# Design review: a minibinder for a RimJ/RimL family N-acetyltransferase

Target, a Bacteroidota protein N-acetyltransferase or possibly one domain of it: MTLTTERLILEQPTAADFQRFYEIYGDPETNAFNPYGGMSYERANTIFPEILSHWDIHDFGLWKIKTKEFPDRTIGFGGLSWKKYILEDRLNLGYRLDTAAWGKGFATELANNAITYGFNTLNKPEIFAIVRPANKPSIHVLEKCRFDHVGYLDDFPGLEKSLIYKLQRKA

Starting binder, 65 residues: MEEGFSKSELKAARAYAEKMMKKFAPKFEEVKKKMSPEEFEKYLKQQYKEAYDGYLYVLKNPFYA

Backbone model:
């Protein structure tokens, strides 16, 4: 499956995308707001097959993200997936872009596309996101997309709680 | 739940929980004064469990905004 936005190409990942996934999620700079740093290779080998399996099971999931300007290079991953929030699964918006892609409005562009997809194609009533409080750029993305801060997740015990944001579909 | 994690990852979760127990030891000494020895042991086990489970949760659910 392939979708486009003004500047982005969003595609279903394949097994061939593993190395690029690991480069992005394993890079400490790309993951500067994760208290545990970049994802280990071992963890990436577990998580990436789950991204592929999510697509097989649900017919949606995280996209690999490319630009129309440089369509041969994946700049990140992001989109909608089911994620456990305490006791409940929620439709979750997540994204991670290579540092070279930061500051260009790509996360906002991805998020707006994901919102439209979740509400109109998946016909879901609401979308959630979790963001580290120190990640001010990502908080601004969520606010620009009209998400509301609705709570906290104690996902890093002993550290500041993550912020839970929610966007509800308008009738 | 430990299902779907390697021995190395479970070891890291234990190491993280131990690190957090050491980091908050001064707080735990204050809490100790407010409860029985049995209540305090249960409190410490719960604190360890929360740190351990939290570590594994983040590994399993990495897709933040």
């Amino acid at each position: 499956m392939t979708l486009t936005t003004e500047r982005l190409i969003l595609e279903q990942p394949t097994a061939a995308d593993f190395q690029r996934f690991y480069e992005i999620y394993g890079d400490p700079e790309t993951n500067a707001f994760n208290p545990y740093g970049g994802m280990s290779y071992e963890r990436a080998n577990t998580i990436f097959p789950e991204i592929l399996s999510h697509w097989d099971i649900h017919d949606f999931g995280l996209w690999k993200i490319k630009t129309k300007e440089f369509p041969d290079r994946t700049i990140g991953f992001g989109g909608l997936s089911w994620k456990k929030y305490i006791l409940e699964d929620r439709l979750n918006l997540g994204y991670r872009l290579d540092t070279a892609a930061w500051g260009k409005g790509f996360a906002t562009e991805l998020a707006n596309n994901a919102i439209t997809y979740g509400f109109n194609t998946l016909n879901k009533p609401e979308i959630f996101a979790i963001v580290r409080p120190a990640n001010k750029p990502s908080i601004h993305v969520l606010e620009k997309c009209r998400f509301d801060h609705v709570g906290y997740l104690d996902d890093f015990p002993g550290l500041e709680k993550s912020l839970i944001y929610k966007l509800q579909r308008k009738a | 739940m430990e299902e779907g994690f390697s021995k190395s990852e479970l070891k890291a979760a234990r190491a993280y929980a131990e690190k957090m127990m050491k980091k908050f030891a001064p707080k735990f000494e204050e809490v100790k004064k407010k409860m029985s020895p049995e209540e305090f042991e249960k409190y410490l086990k719960q604190q360890y469990k929360e740190a351990y489970d939290g570590y594994l949760y983040v590994l399993k659910n990495p897709f933040y905004a």

The binder has two helices and a C-terminal tail. The tail reaches the target's strands around N92, Y95 and I130, while the helices meet target Y36, R43 and the loop from D154 to L159. All structures and outcomes here are computed, with no experiment behind them. Each candidate changes binder residues in the current lead, initially the starting design.

## Y16N

Binder Y16 rests against target Y36 and hydrogen-bonds to the backbone of target P157. The Y16N variant is predicted to engage the target about as strongly as the current lead, which stays. Asparagine only grazes Y36, so the tyrosine's contacts appear dispensable.

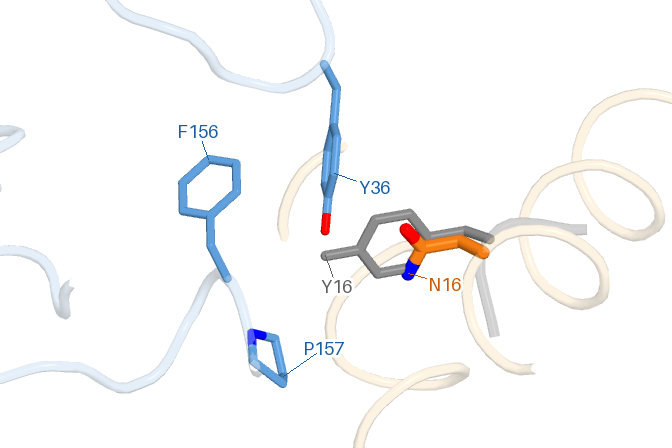
Y16N near target Y36, F156 and P157, with the old side chain gray, the new one orange and target residues blue, as in all close-ups. In every panel, a dashed line is a polar contact in that particular model; some don't hold up in repeat predictions, and the text doesn't count them.

## E50A, F63M and Y64P

Binder E50 skims target P157, and F63 sits among target Y25, I47, I51 and L62. Binder Y64 contacts target I130, D155 and F156, with backbone hydrogen bonds to Y95 and R96. This candidate is predicted to rank far below the current lead and has no reliable placement. Proline cannot donate a backbone hydrogen bond, a plausible cause, though none of the changes is isolated.

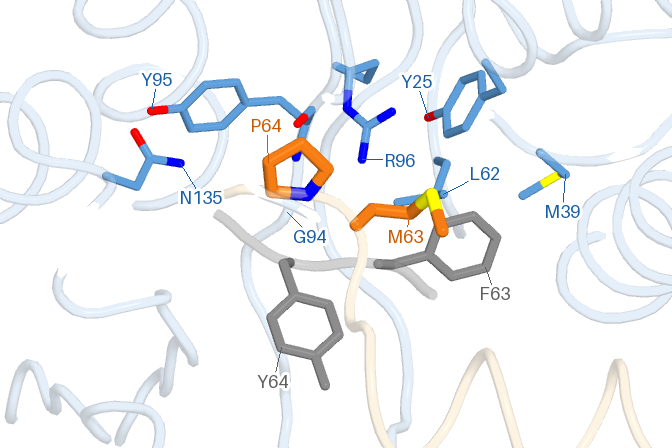
F63M and Y64P near target Y25, L62, Y95 and R96.

## S6N, Y55V and A65G

Binder S6 hydrogen-bonds to target E42, and Y55 leans on target Y36. Binder A65 touches target Y95 and L142 while its backbone bonds to I130 and S138. Predicted binding heads sharply downward, leaving the pose uncertain. Lost hydrophobic surface and a looser terminus may both contribute.

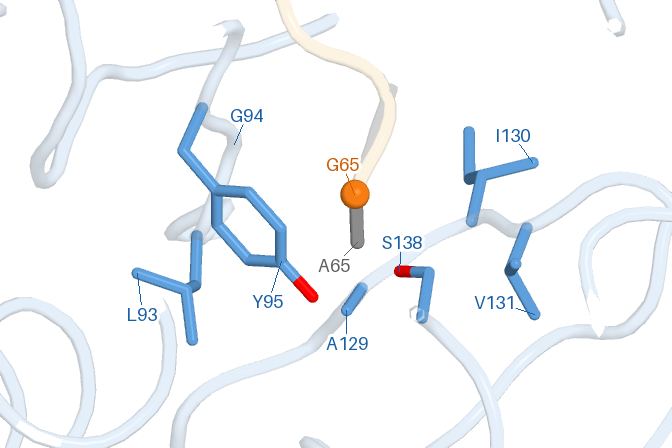
A65G near target Y95, I130 and S138.

## V58P

Binder V58, in the second helix, nestles against target Y36, D155 and F156. The V58P variant is expected to engage the target far more weakly than the current lead. No dependable pose emerges, perhaps because proline distorts the helix leading into the tail.

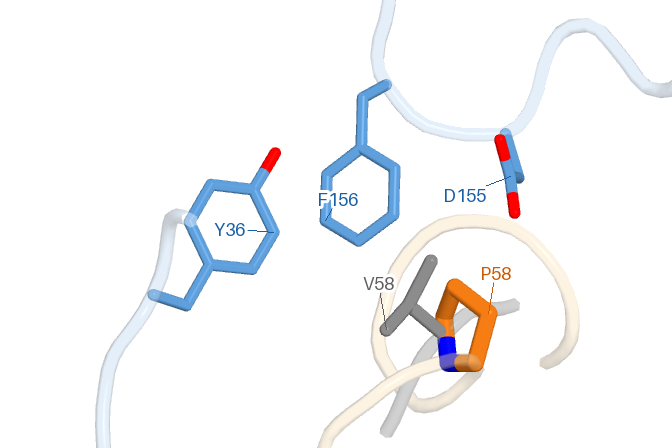
V58P near target Y36, D155 and F156.

## Y16L, F24S and Y55F

Binder Y16 and Y55 both contact target Y36, Y16 also bonds to target P157, and F24 lies against target G158. With these changes, the binder is predicted to rank below the current lead. The pose shifts: binder L16 meets target P157, F55 moves to target I86, and S24 finds no stable partner. Binder S6 and E9 also release target E42. The new contacts apparently fail to repay those lost.

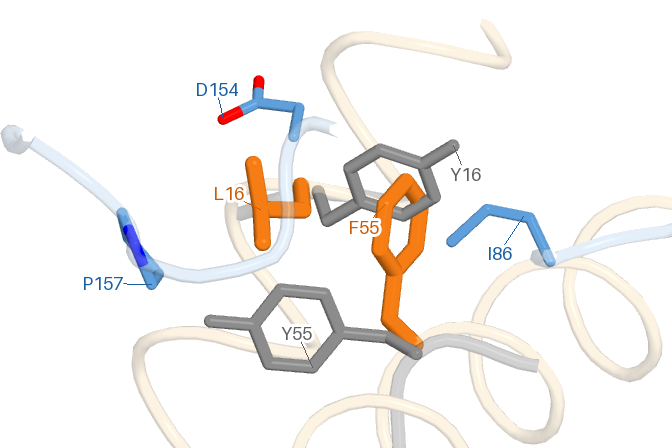
Y16L and Y55F near target I86, D154 and P157, with the old binder overlaid on the new pose.

## V58N

Binder V58 lies between target Y36 and F156, beside D155. For V58N, predicted binding falls steeply, and the binder cannot be placed with confidence. A polar amide probably suits these aromatic neighbours less well than valine does.

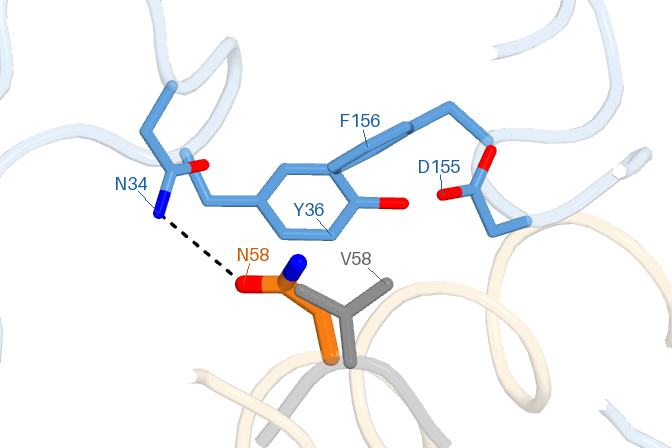
V58N near target N34, Y36, D155 and F156.

## Y55P, P62L and Y64R

Binder Y55 touches target Y36, P62 touches target M39 and I47, and Y64 contacts target I130, D155 and F156. The variant is predicted to engage the target much less strongly than the current lead, with an unresolved pose. A proline within the helix, a more flexible tail or the missing aromatic rings could each be responsible.

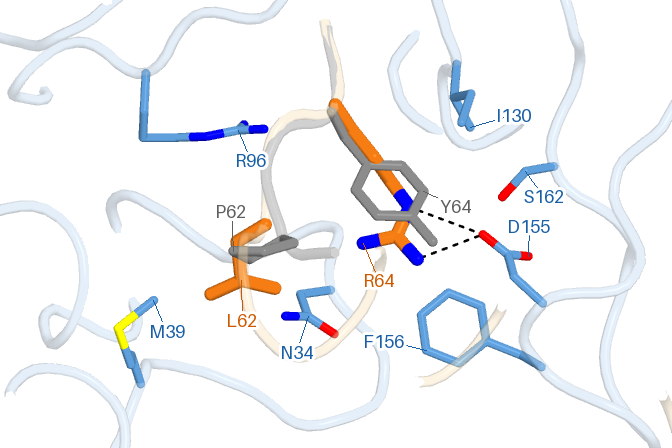
Y64R and P62L near target M39, I130, D155 and F156.

## F24V, E50R and A51F

Binder F24 rests on target G158, while E50 and A51 only brush target P157. This candidate is predicted to rank above the current lead and replaces it, carrying all three changes forward.

Binder R50 forms a salt bridge with target D154, and both R50 and F51 lie against target P157. Binder V24 has no lasting contact, but M20 now reaches target G158 and Y57 reaches target I86. A positive charge suits this acidic loop, and aromatic rings stack well on proline. Either may help, but the credit belongs to the set.

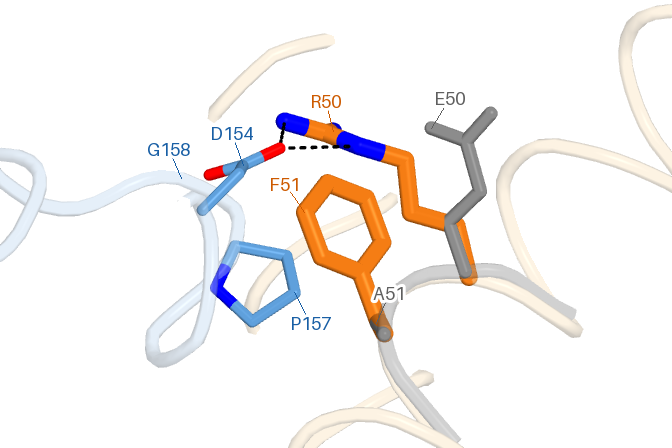
E50R and A51F near target D154, P157 and G158.

## S8Y, K23Y and L59Y

Binder S8 and K23 lightly touch target E42 and L159, respectively, and L59 presses against target R43. Predicted binding drops heavily, and no trustworthy pose remains. The bulkier tyrosines may crowd the interface, though their effects cannot be separated.

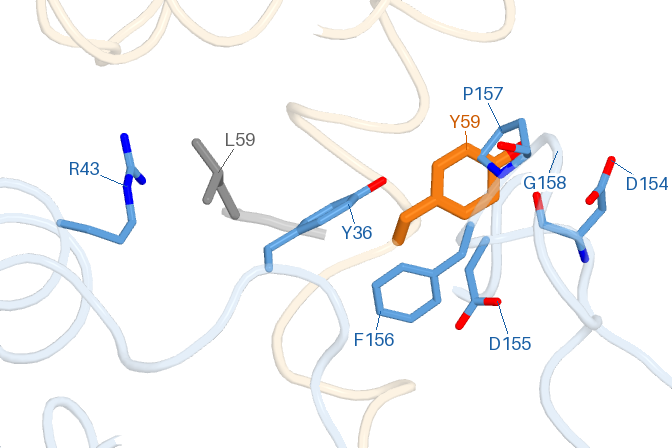
L59Y near target Y36 and R43, with the variant overlaid on the earlier pose.

## F5M, L59E and Y64K

Binder F5 and L59 both contact target R43. Binder Y64 touches target I130 and F156 and hydrogen-bonds to D155 and the Y95 backbone. The variant is expected to engage the target far less strongly than the current lead, and its placement is unreliable. Although the new charges complement target R43 and D155, they may be poor substitutes for hydrophobic packing.

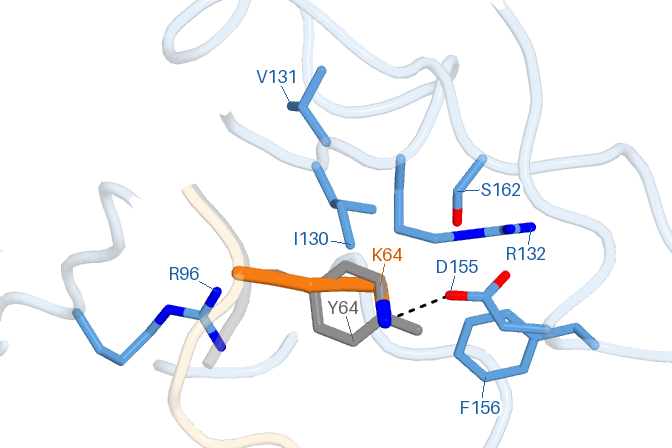
Y64K near target I130, D155 and F156.

## Y16N with V24, R50 and F51

In the current lead, binder Y16 still contacts target Y36 and bonds to the P157 backbone. With Y16N, the binder is predicted to rank higher and becomes the current lead. Asparagine again only grazes Y36, so the contacts do not explain the gain. The same change was neutral earlier, suggesting that its value depends on the surrounding sequence.

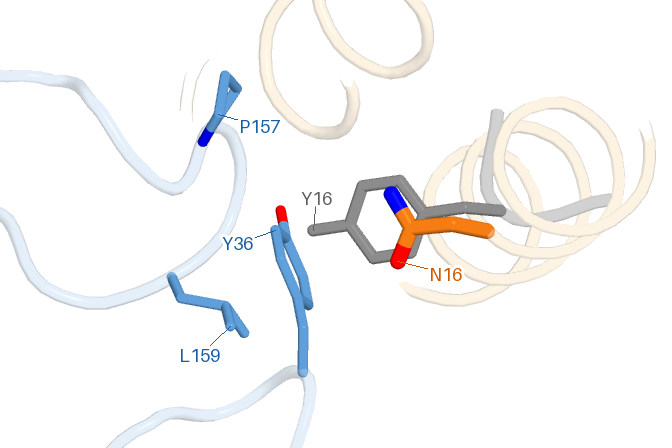
Y16N near target Y36, P157 and L159.

## L59N

Binder L59 lies against target R43. With this change alone, predicted binding moves sharply downward and the pose becomes doubtful. Asparagine is close to leucine in size but polar, which suggests that hydrophobic contact, perhaps with the arginine's carbon chain, matters here.

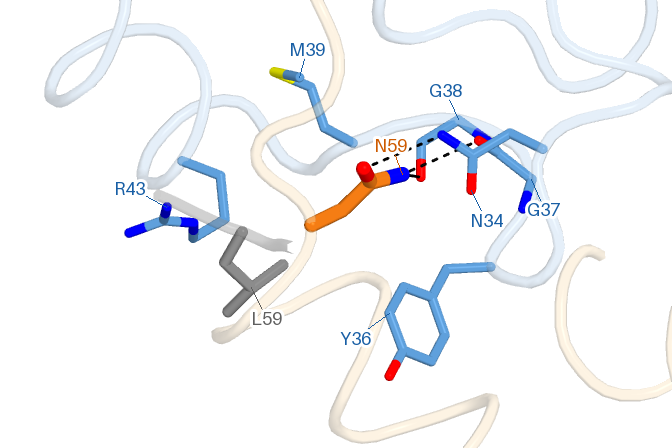
L59N near target Y36, M39 and R43.

## V58N with N16, V24, R50 and F51

Binder V58 still contacts target Y36, D155 and F156. The V58N variant is predicted to engage the target less strongly than the current lead. The penalty is milder than before: asparagine keeps Y36 and F156 but loses D155. The accumulated changes may steady the pose, while valine still seems the better fit.

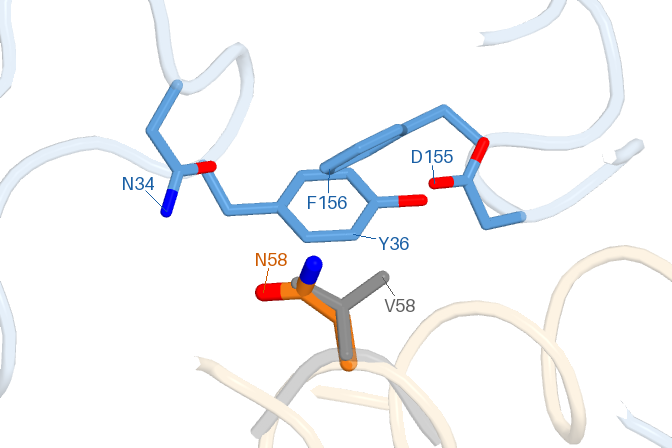
V58N near target N34, Y36, D155 and F156.

## L59G

Glycine removes the side chain that binder L59 sets against target R43. With L59G, the binder is predicted to rank far below the current lead, without a credible pose. Lost packing and a less stable helix are both plausible reasons.

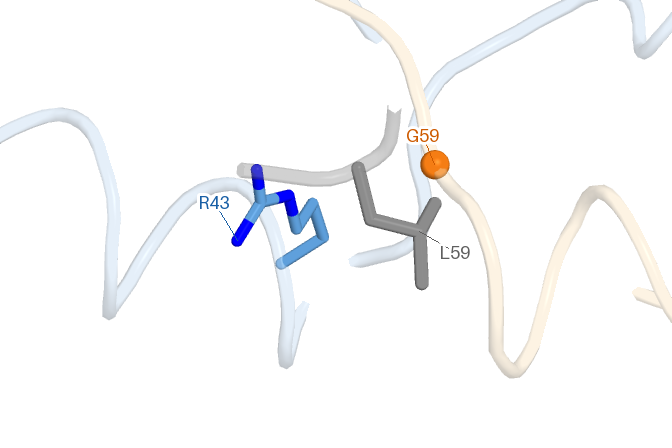
L59G beside target R43.

## L59E

This change puts a negative charge where binder L59 meets target R43. Predicted binding declines steeply, with no well-defined complex. A possible salt bridge apparently cannot replace leucine's nonpolar surface, consistent with the asparagine and glycine results.

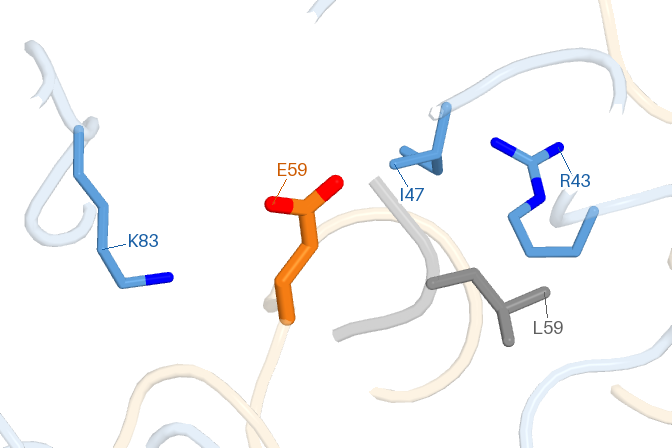
L59E near target R43, I47 and K83, with the variant overlaid on the earlier pose.

## K23A, V58D and K60E

Binder K23 skims target G158 and L159, V58 contacts target Y36, D155 and F156, and K60 skims target R43, I47 and E50. The variant is predicted to engage the target far more weakly than the current lead, and its position is uncertain. The new acids could repel target D155 and E50, although neither is tested alone.

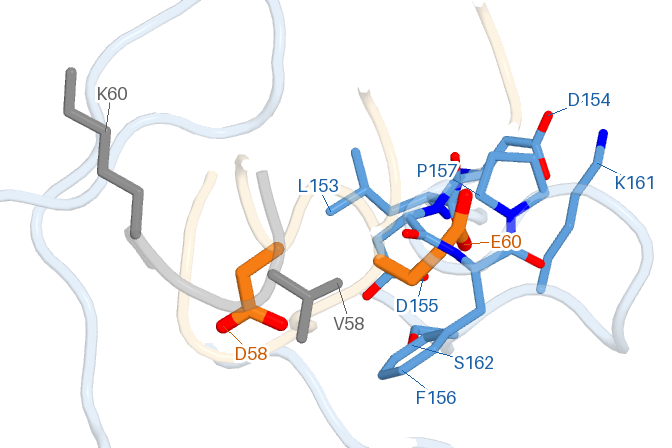
K60E and V58D near target D154, D155 and F156, with the variant overlaid on the earlier pose.

## A65I

Binder A65 touches target Y95 and L142, with backbone bonds to I130 and S138. With A65I, the binder is expected to rank below the current lead. Isoleucine adds contacts with target G94, V131 and S138, and the S138 hydrogen bond gives way to one with N135. Binder N61 loses its bond to target K83, and F63 leaves target Y25. The larger side chain seems to nudge the tail out of its preferred seat.

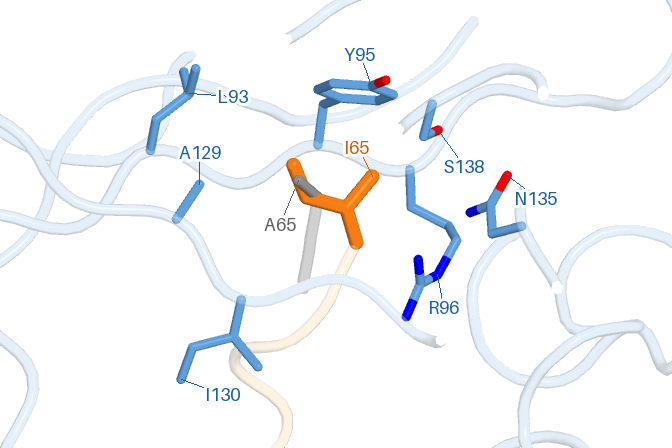
A65I near target Y95, I130, N135 and S138.

## E9D, K23I and F63L

Binder E9 forms a salt bridge with target R43 close to the like-charged E42. Binder K23 brushes target G158 and L159, and F63 contacts target Y25, I47, I51 and L62. Predicted binding goes down relative to the current lead. Binder D9 keeps the salt bridge, I23 has no stable contact, and L63 loses target I47 and I51. An underfilled pocket is a plausible cause, though F63L is not isolated.

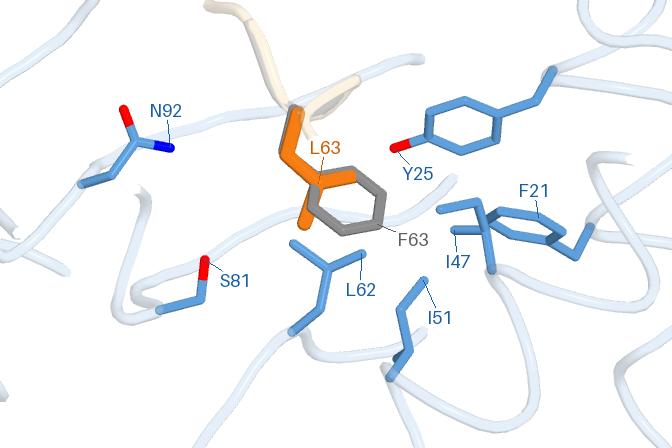
F63L near target Y25, I47, I51 and L62.

## Final design

The best design carries Y16N, F24V, E50R and A51F. It is predicted to rank far above the starting binder, and its modelled interface is confident.

Final sequence: MEEGFSKSELKAARANAEKMMKKVAPKFEEVKKKMSPEEFEKYLKQQYKRFYDGYLYVLKNPFYA

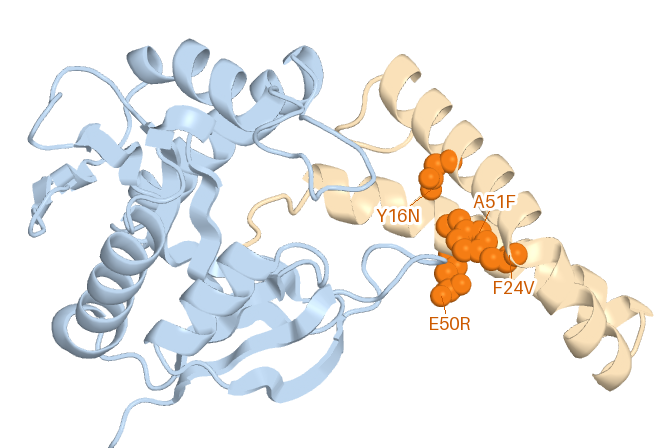
The whole final complex, with the target pale blue, the binder pale orange and changed side chains as orange spheres.

## What this target wants

The predictions favor preserving the end of the binder's second helix and its tail. The clearest evidence supports valine at 58, against target Y36 and F156, and leucine at 59, against target R43. Small alanine at 65 is preferred to isoleucine. Combined changes suggest keeping F63 in the target's hydrophobic pocket and Y64 beside target I130, D155 and F156, along with the tail's backbone hydrogen bonds.

Along the target's D154 to P157 loop, the predictions favor binder R50 and F51, tested together with V24. Asparagine at binder position 16 helps in that setting.

They disfavor proline in the second helix, polar or acidic residues at 58 and 59, glycine at 59, and extra bulk at 65.